Tuning a nanobody against a Klebsiella HEAT repeat protein

The target was a HEAT repeat domain-containing protein from Klebsiella pneumoniae, possibly a single domain of it. The site lay across a face of short helices and their connecting loops, mixing hydrophobic patches with polar and acidic side chains. All structures and effects described here were computed, with each design judged at its modelled interface, and none was measured.

Target sequence: ILTKDKGRWKESIPYVSSLLTHDSVKIQAKALWLLGVMGLVYPLSVQDAVPVIASFFDSPEPLLRERAINALGRIGRGDYSLIEPYWT

Starting nanobody: QVQLVESGGGLVQAGGSLRLSCAASGRTFITPTMGWFRQAPGKEREIVGAIIFVGRRTYYADSVRGRVTISRDYAQNTVYLQMNSLKPEDTAVYYCAAQVIYRPGSTLRPSDFDYWGQGTQVTVSS

Structure prediction before any mutation:
């Protein structure tokens, strides 16, 4: 049962990552938040999304900028080397 | 991995219109920028325009400004290049390309793009 819960997180990461380029700001924001939460526990599983998350630092949307900073911060607490190129 | 397949090229008379399509597949979320390039015989590959999904912006080269529009169908993972008022100098092979690493301030050069389609020929007759 416990292993099923961890497997569901890892199985969800590809789908959640696919939402980063969605047309809706609200959906992009939720994806950023979810990737941060999951990336704290499974930083290597979200590593391919890190450059895309960092691209939101230049977003015209303040919510997306905030969510991107928070997401990379959480991922970096799990594994700093993954965010180092993007963190100043 | 991202795969890109262009379609919609062909022969068109000057003043005509053509819409190119770029169907993307694979891990498309890793490419927040997609662009269209073209290469005429004997010339260097040059950007036509780009769409930056995460930045919600589009860019168009001066040579085509006002005549082209880039759009995206998110559900189909497809980016379009609508070309109007075509001229013989628009004759080229048109390539779809995708960029993994966002580089602020870049000129969107071919070397900045990581994935490429095979190209589709556009020929504009006078």
């Amino acid at each position: 049962i416990l292993t099923k819960d961890k497997g569901r997180w890892k199985e969800s990461i590809p789908y959640v990552s696919s939402l980063l380029t969605h047309d809706s700001v609200k959906i992009q924001a939720k994806a950023l938040w979810l990737l941060g939460v999951m990336g704290l526990v499974y930083p290597l599983s979200v590593q391919d999304a890190v450059p895309v998350i960092a691209s939101f630092f230049d977003s015209p949307e303040p919510l997306l900028r905030e969510r991107a900073i928070n997401a990379l911060g959480r991922i970096g607490r799990g594994d700093y080397s993954l965010i180092e190129p993007y963190w100043t | 991995q991202v795969q890109l397949v262009e379609s919609g090229g062909g022969l068109v008379q000057a003043g005509g219109s053509l819409r190119l399509s770029c169907a993307a597949s694979g891990r498309t979320f890793i490419t927040p920028t997609m662009g269209w390039f073209r290469q005429a015989p004997g010339k260097e590959r040059e950007i036509v325009g780009a769409i930056i999904f995460v930045g919600r912006r589009t860019y168009y080269a001066d040579s085509v400004r006002g005549r082209v529009t880039i759009s995206r169908d998110y559900a189909q993972n497809t980016v379009y290049l609508q070309m109007n008022s075509l001229k013989p100098e628009d004759t080229a092979v048109y390539y779809c390309a995708a960029q993994v690493i966002y580089r602020p301030g870049s000129t969107l050069r071919p070397s900045d793009f990581d994935y490429w389609g095979q190209g589709t020929q556009v020929t504009v007759s006078s």

Residues are numbered sequentially along each chain, not by an antibody scheme. Each step made substitutions in the template, the best design up to that point.

In the starting model, nanobody CDR1 lay against the target's Ser17, Ser18, Asp48 and Ala49. CDR2 reached from target Thr21 to Phe56, and CDR3 met target Ser55 and Asp58. Framework residues Arg72 and Tyr74 hydrogen-bonded to the target backbone at Thr21 and Ser18, respectively.

1. P32A, in CDR1, decreased predicted affinity sharply. The proline had only grazed target Val52 and Ser55, and the alanine variant could not be placed reliably. So light a contact suggested that the ring mattered more for restraining the loop than for packing.

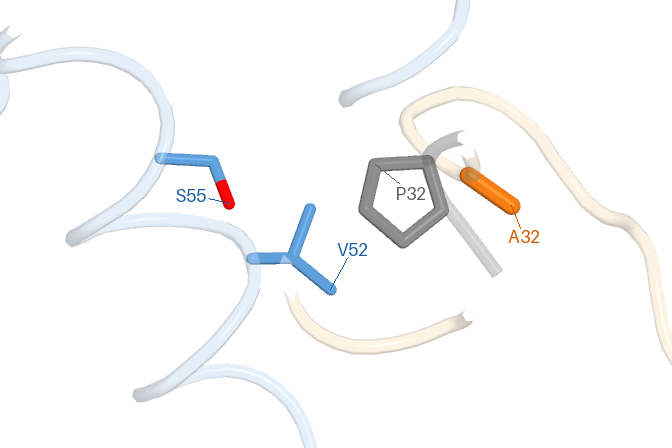
P32A laid onto the template's pose near target Val52 and Ser55, with the old side chain gray, the new one orange and target residues blue. These views use one predicted model apiece and draw its polar contacts as dashes; the description keeps to bonds found in a majority of the models.

2. F53L and G55L, both in CDR2, left computed binding about level. Nanobody Leu53 rested on target Thr21 as the phenylalanine had, while Leu55 filled out against target Asp58 and Ser59, where glycine had merely brushed Pro60. Nanobody Arg27 lost its packing on target Asp48. There was evidently room for a side chain at position 55, but the pair was not kept.

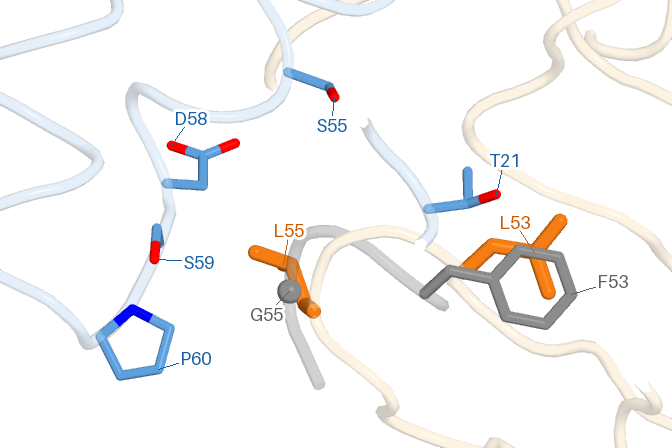
F53L and G55L with target Thr21, Ser55, Asp58, Ser59 and Pro60.

3. P32I was disfavored by the calculation. A larger hydrophobic side chain might have built on the faint contact with target Val52 and Ser55, but no dependable pose emerged. Neither alanine nor isoleucine restrains the backbone as proline does, which may explain both results.

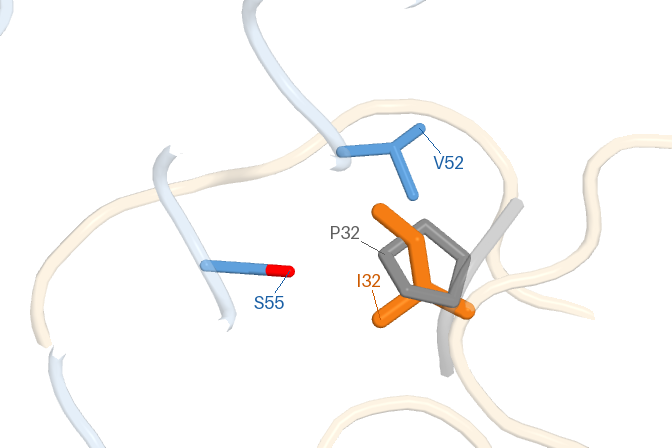
P32I beside target Val52 and Ser55.

4. With G55N and R56G in CDR2, computed binding went down steeply. Nanobody Arg56 had hydrogen-bonded to target Gln28 and the backbone of Asp23, bonds that glycine has no side chain to make. That loss was a plausible cause, although the uncertain pose left the asparagine's part unknown.

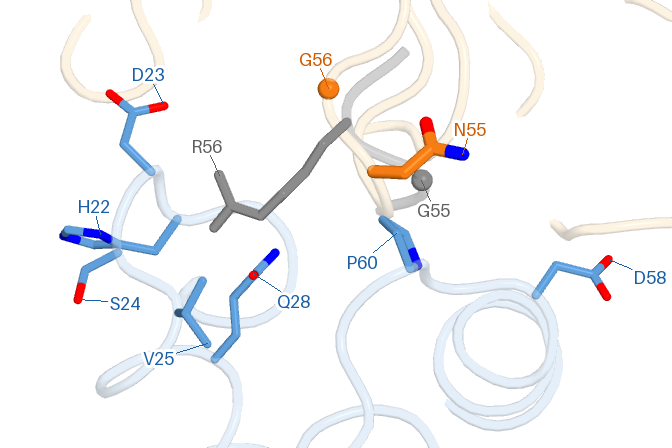
G55N and R56G laid onto the template's pose near target Asp23, Gln28, Asp58 and Pro60.

5. I30Y, in CDR1, brought a large decrease in predicted affinity. The isoleucine had lightly touched target Asp48 and Val52, and the tyrosine variant found no convincing placement. The aromatic ring may have been a poor match for the space between the target helices.

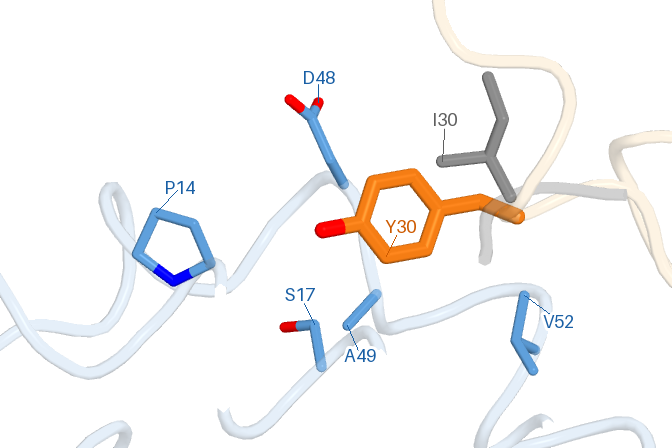
I30Y among target Pro14, Ser17, Asp48, Ala49 and Val52.

6. V54Y and G55S in CDR2 were strongly disfavored by the calculation. Nanobody Val54 had nestled against target Ser55 and Phe56, where a tyrosine could have been too bulky. Without a trustworthy pose, its effect could not be separated from the serine's.

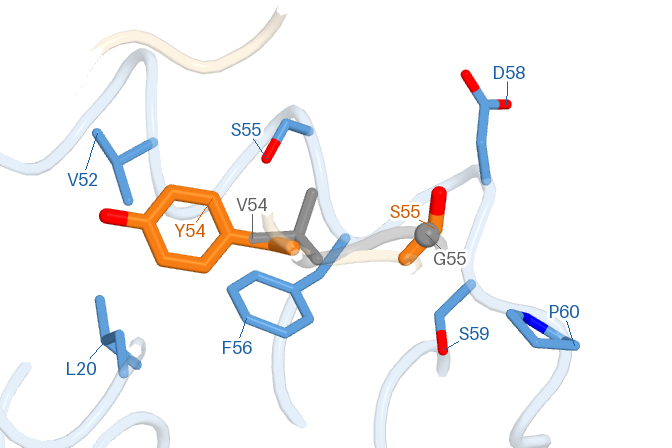
V54Y and G55S near target Leu20, Ser55, Phe56 and Pro60.

7. G55H and R56Q increased predicted affinity, and this variant became the template. Where glycine had offered almost nothing, nanobody His55 hydrogen-bonded to the backbone of target Ser55 and lay along Asp58, Ser59 and Pro60. Nanobody Gln56 preserved the arginine's bonds to target Gln28 and the Asp23 backbone, and also packed against Asp23. Elsewhere, nanobody Ile30 gained contact with target Ser17, Val54 lost contact with target Ser55, and Arg27 gave up its packing and salt bridge with target Asp48. Neutral hydrogen-bonding side chains seemed to suit these exposed loops, though neither substitution could be credited alone.

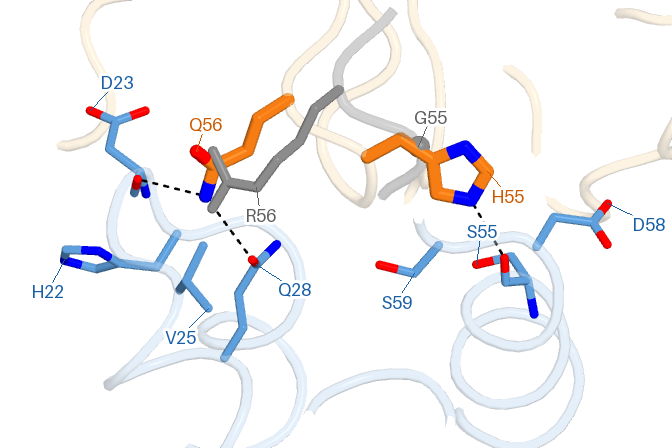
G55H and R56Q with target Asp23, Gln28, Ser55, Asp58 and Ser59.

8. I30V in CDR1 and P104L in CDR3 sent computed binding far down. Nanobody Ile30 had packed against target Ser17 and Val52, and Pro104 against target Asp58. The variant's position was poorly defined, and either a shorter side chain in CDR1 or an altered CDR3 could have been responsible.

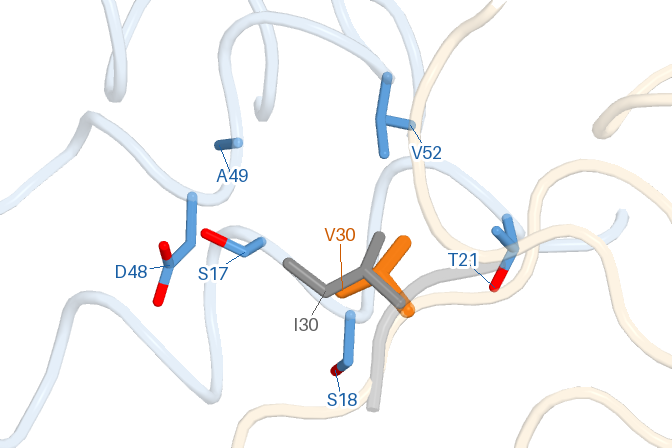
I30V laid onto the template's pose near target Ser17, Ser18, Ala49 and Val52.

9. For P32S in CDR1 with V100A in CDR3, predicted affinity decreased greatly. The original residues had only skimmed target Ser55 and Val52, respectively, yet the variant had no reliable pose. This again fitted a structural role for the proline, although the alanine may have contributed.

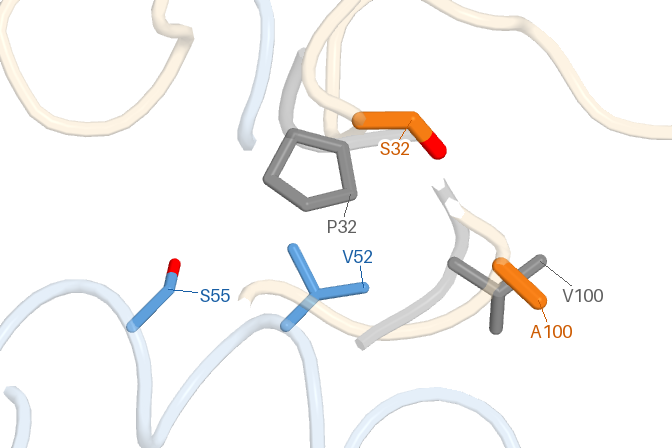
P32S and V100A laid onto the template's pose beside target Val52 and Ser55.

10. The calculation heavily disfavored R27Y in CDR1 combined with Y102S in CDR3. Nanobody Arg27 no longer made a steady contact, whereas Tyr102 lay against target Ser55 and Asp58. Losing that broad aromatic surface was the likelier cause, but the model was too uncertain to confirm it.

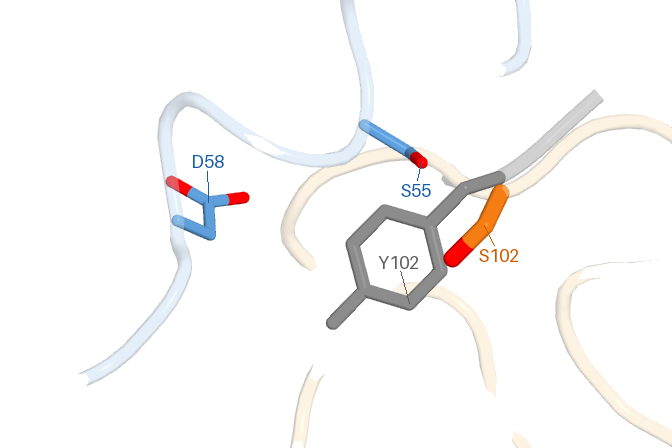
Y102S beside target Ser55 and Asp58.

11. F53I and V54L in CDR2 lowered computed binding markedly. Nanobody Phe53 had rested on target Thr21, its backbone bonded to target Gln28, and Val54 had met target Phe56. The new residues were also hydrophobic, but no convincing complex formed. Since leucine at position 53 had been tolerated in step 2, the trouble may have been isoleucine's branching near the backbone or the extra length at position 54.

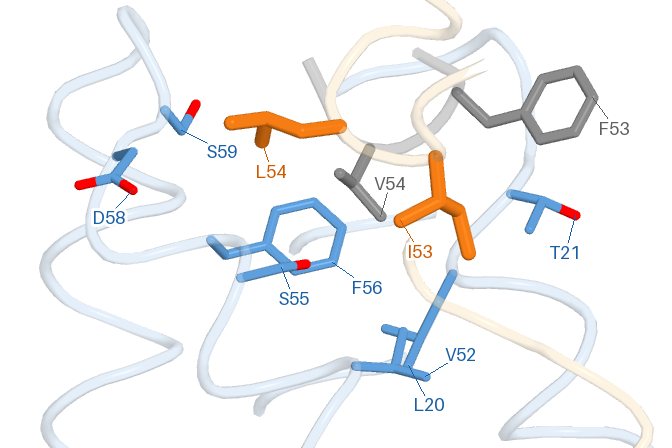
F53I and V54L near target Leu20, Thr21, Val52 and Phe56.

12. With V54P and H55G, predicted affinity decreased by a wide margin. Glycine removed the side chain that had bonded to the target Ser55 backbone and covered Asp58 to Pro60, and proline replaced the valine against target Phe56. The pose was unresolved. The starting design had managed with glycine, so distortion of CDR2 by proline probably played a part.

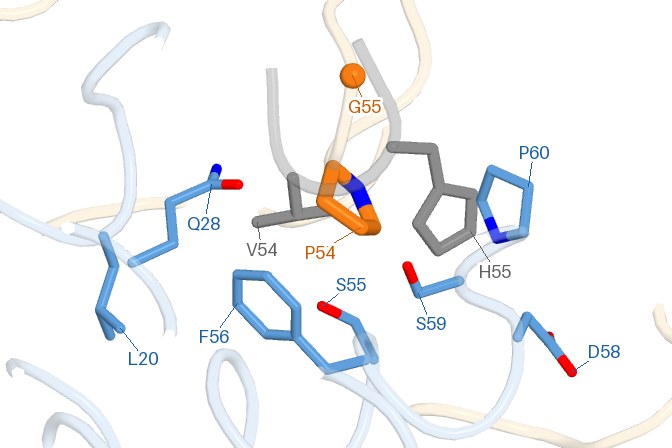
V54P and H55G near target Ser55, Phe56, Asp58, Ser59 and Pro60.

13. H55Q in CDR2 and P104F in CDR3 were favored by the calculation, and both entered the template. Nanobody Gln55 bonded to the backbone of target Asp58 instead of Ser55, keeping contact with Pro60. Phe104 packed on target Asp58 as proline had, and added a hydrogen bond to it through its own backbone, which now had the NH that proline lacks. Nanobody Pro32 and Val54 settled onto target Ser55 as Tyr102 lost its packing there, and Arg72 gained a bond to target Thr21. Better pairing around the Asp58 loop may have explained the gain, which belonged to the two substitutions jointly.

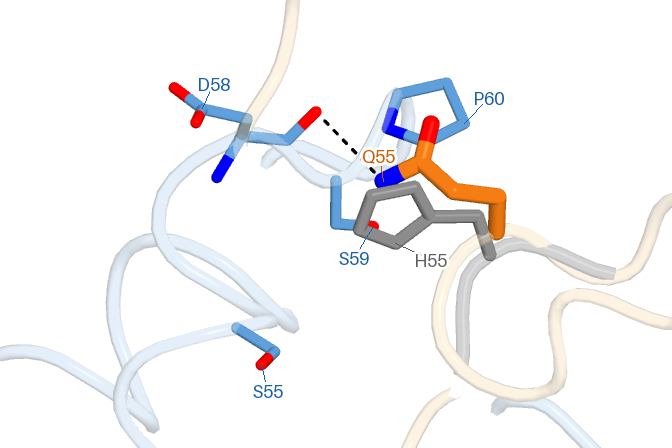
H55Q with target Ser55, Asp58, Ser59 and Pro60.

14. Computed binding dropped a long way with T28V in CDR1 and Q56Y in CDR2. Nanobody Thr28 had packed on target Pro14, and Gln56 had bonded to the target Asp23 backbone. Valine removed a hydroxyl, and tyrosine put a rigid ring in place of a flexible amide. Either could have mattered, and no firm pose was available to decide.

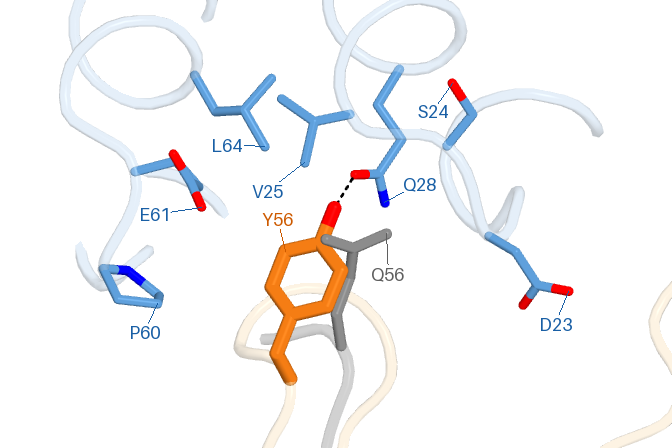
Q56Y near target Asp23, Val25, Gln28 and Pro60.

15. I30E and F104R produced a steep decrease in predicted affinity. Nanobody Ile30 had been tucked among target Ser17, Ser18, Ala49 and Val52, a partly hydrophobic spot near Asp48 that probably suited a carboxylate poorly. Arginine at position 104 might have paired with target Asp58, where phenylalanine had packed and bonded, but the variant could not be positioned with confidence.

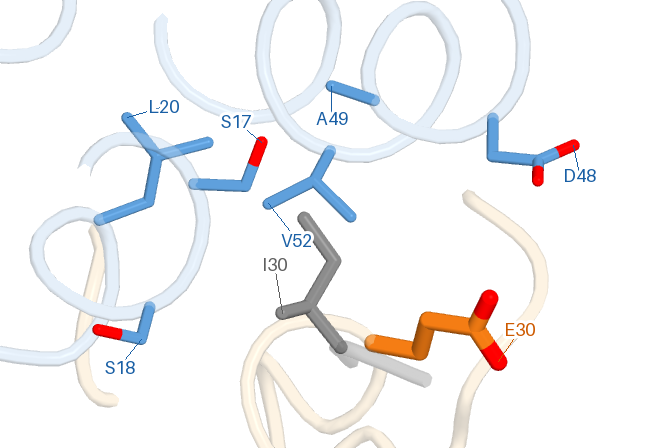
I30E among target Ser17, Ser18, Asp48, Ala49 and Val52.

16. I30V on its own was strongly disfavored by the calculation. Valine still touched target Ser17, Ser18 and Val52 but no longer reached Ala49. Nanobody Tyr74 lost packing and a hydrogen bond at target Ser18, and Arg72 lost a bond to target Thr21, while Tyr102 regained contacts with target Ser55 and Asp58. Removing one methyl group thus appeared to unsettle the neighboring framework contacts, and may also have accounted for step 8.

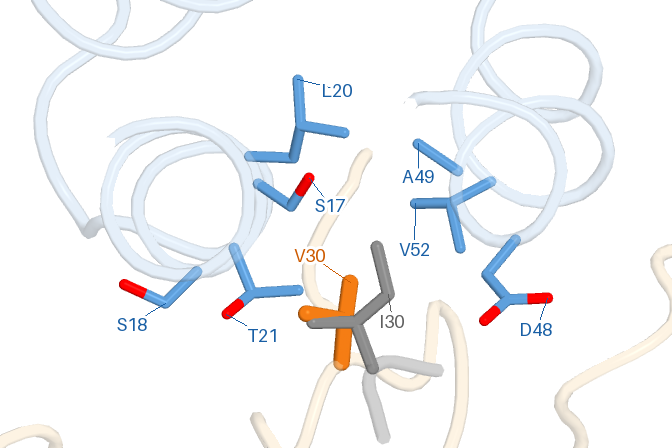
I30V among target Ser17, Ser18, Thr21, Ala49 and Val52.

17. T28N, in CDR1, made computed binding go up, and it was retained. Asparagine packed against target Pro14 just as threonine had, so the contacts at this position did not explain the gain.

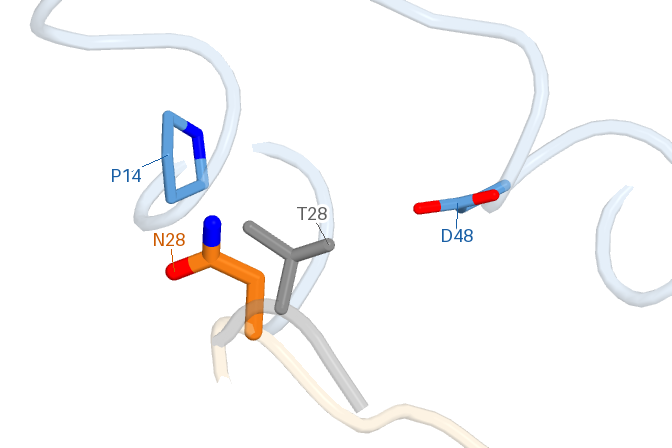
T28N beside target Pro14 and Asp48.

The design from step 17 was the best overall, carrying T28N, G55Q, R56Q and P104F relative to the start. Its predicted affinity was far higher than the starting nanobody's, and its interface was modelled with confidence.

Final nanobody: QVQLVESGGGLVQAGGSLRLSCAASGRNFITPTMGWFRQAPGKEREIVGAIIFVQQRTYYADSVRGRVTISRDYAQNTVYLQMNSLKPEDTAVYYCAAQVIYRFGSTLRPSDFDYWGQGTQVTVSS

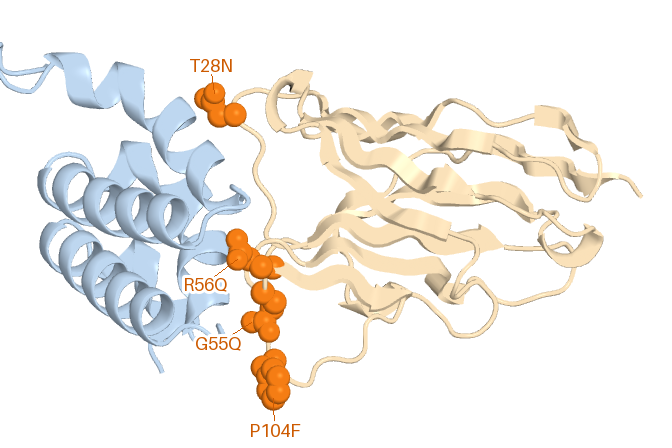
The final complex, with the target pale blue, the nanobody pale orange and the side chains that differ from the start as orange spheres.

The predictions favored a binder that fitted the target's helices closely and offered hydrogen bonds to its loops. In CDR1, that meant isoleucine at position 30 against target Ser17, Ala49 and Val52, proline at 32, and asparagine at 28 beside target Pro14. In CDR2, hydrophobic Phe53 and compact Val54 covered target Thr21, Ser55 and Phe56, while glutamines at 55 and 56 reached the target Asp58 backbone and Gln28. Nanobody Arg72 and Tyr74 bonded to target Thr21 and Ser18. In CDR3, Val100 and Ile101 packed on target Pro51 and Tyr86, and aromatic Tyr102 and Phe104 bonded through their backbones to target Ser55 and Asp58.

The clearest things to avoid, by the calculation, were replacing the nanobody's Pro32 and either shortening or enlarging its Ile30. Designs with a charge at position 30, any tested replacement of Val54, glycine or tyrosine at 56, or serine at 102 were also disfavored, though each of those came with a second substitution.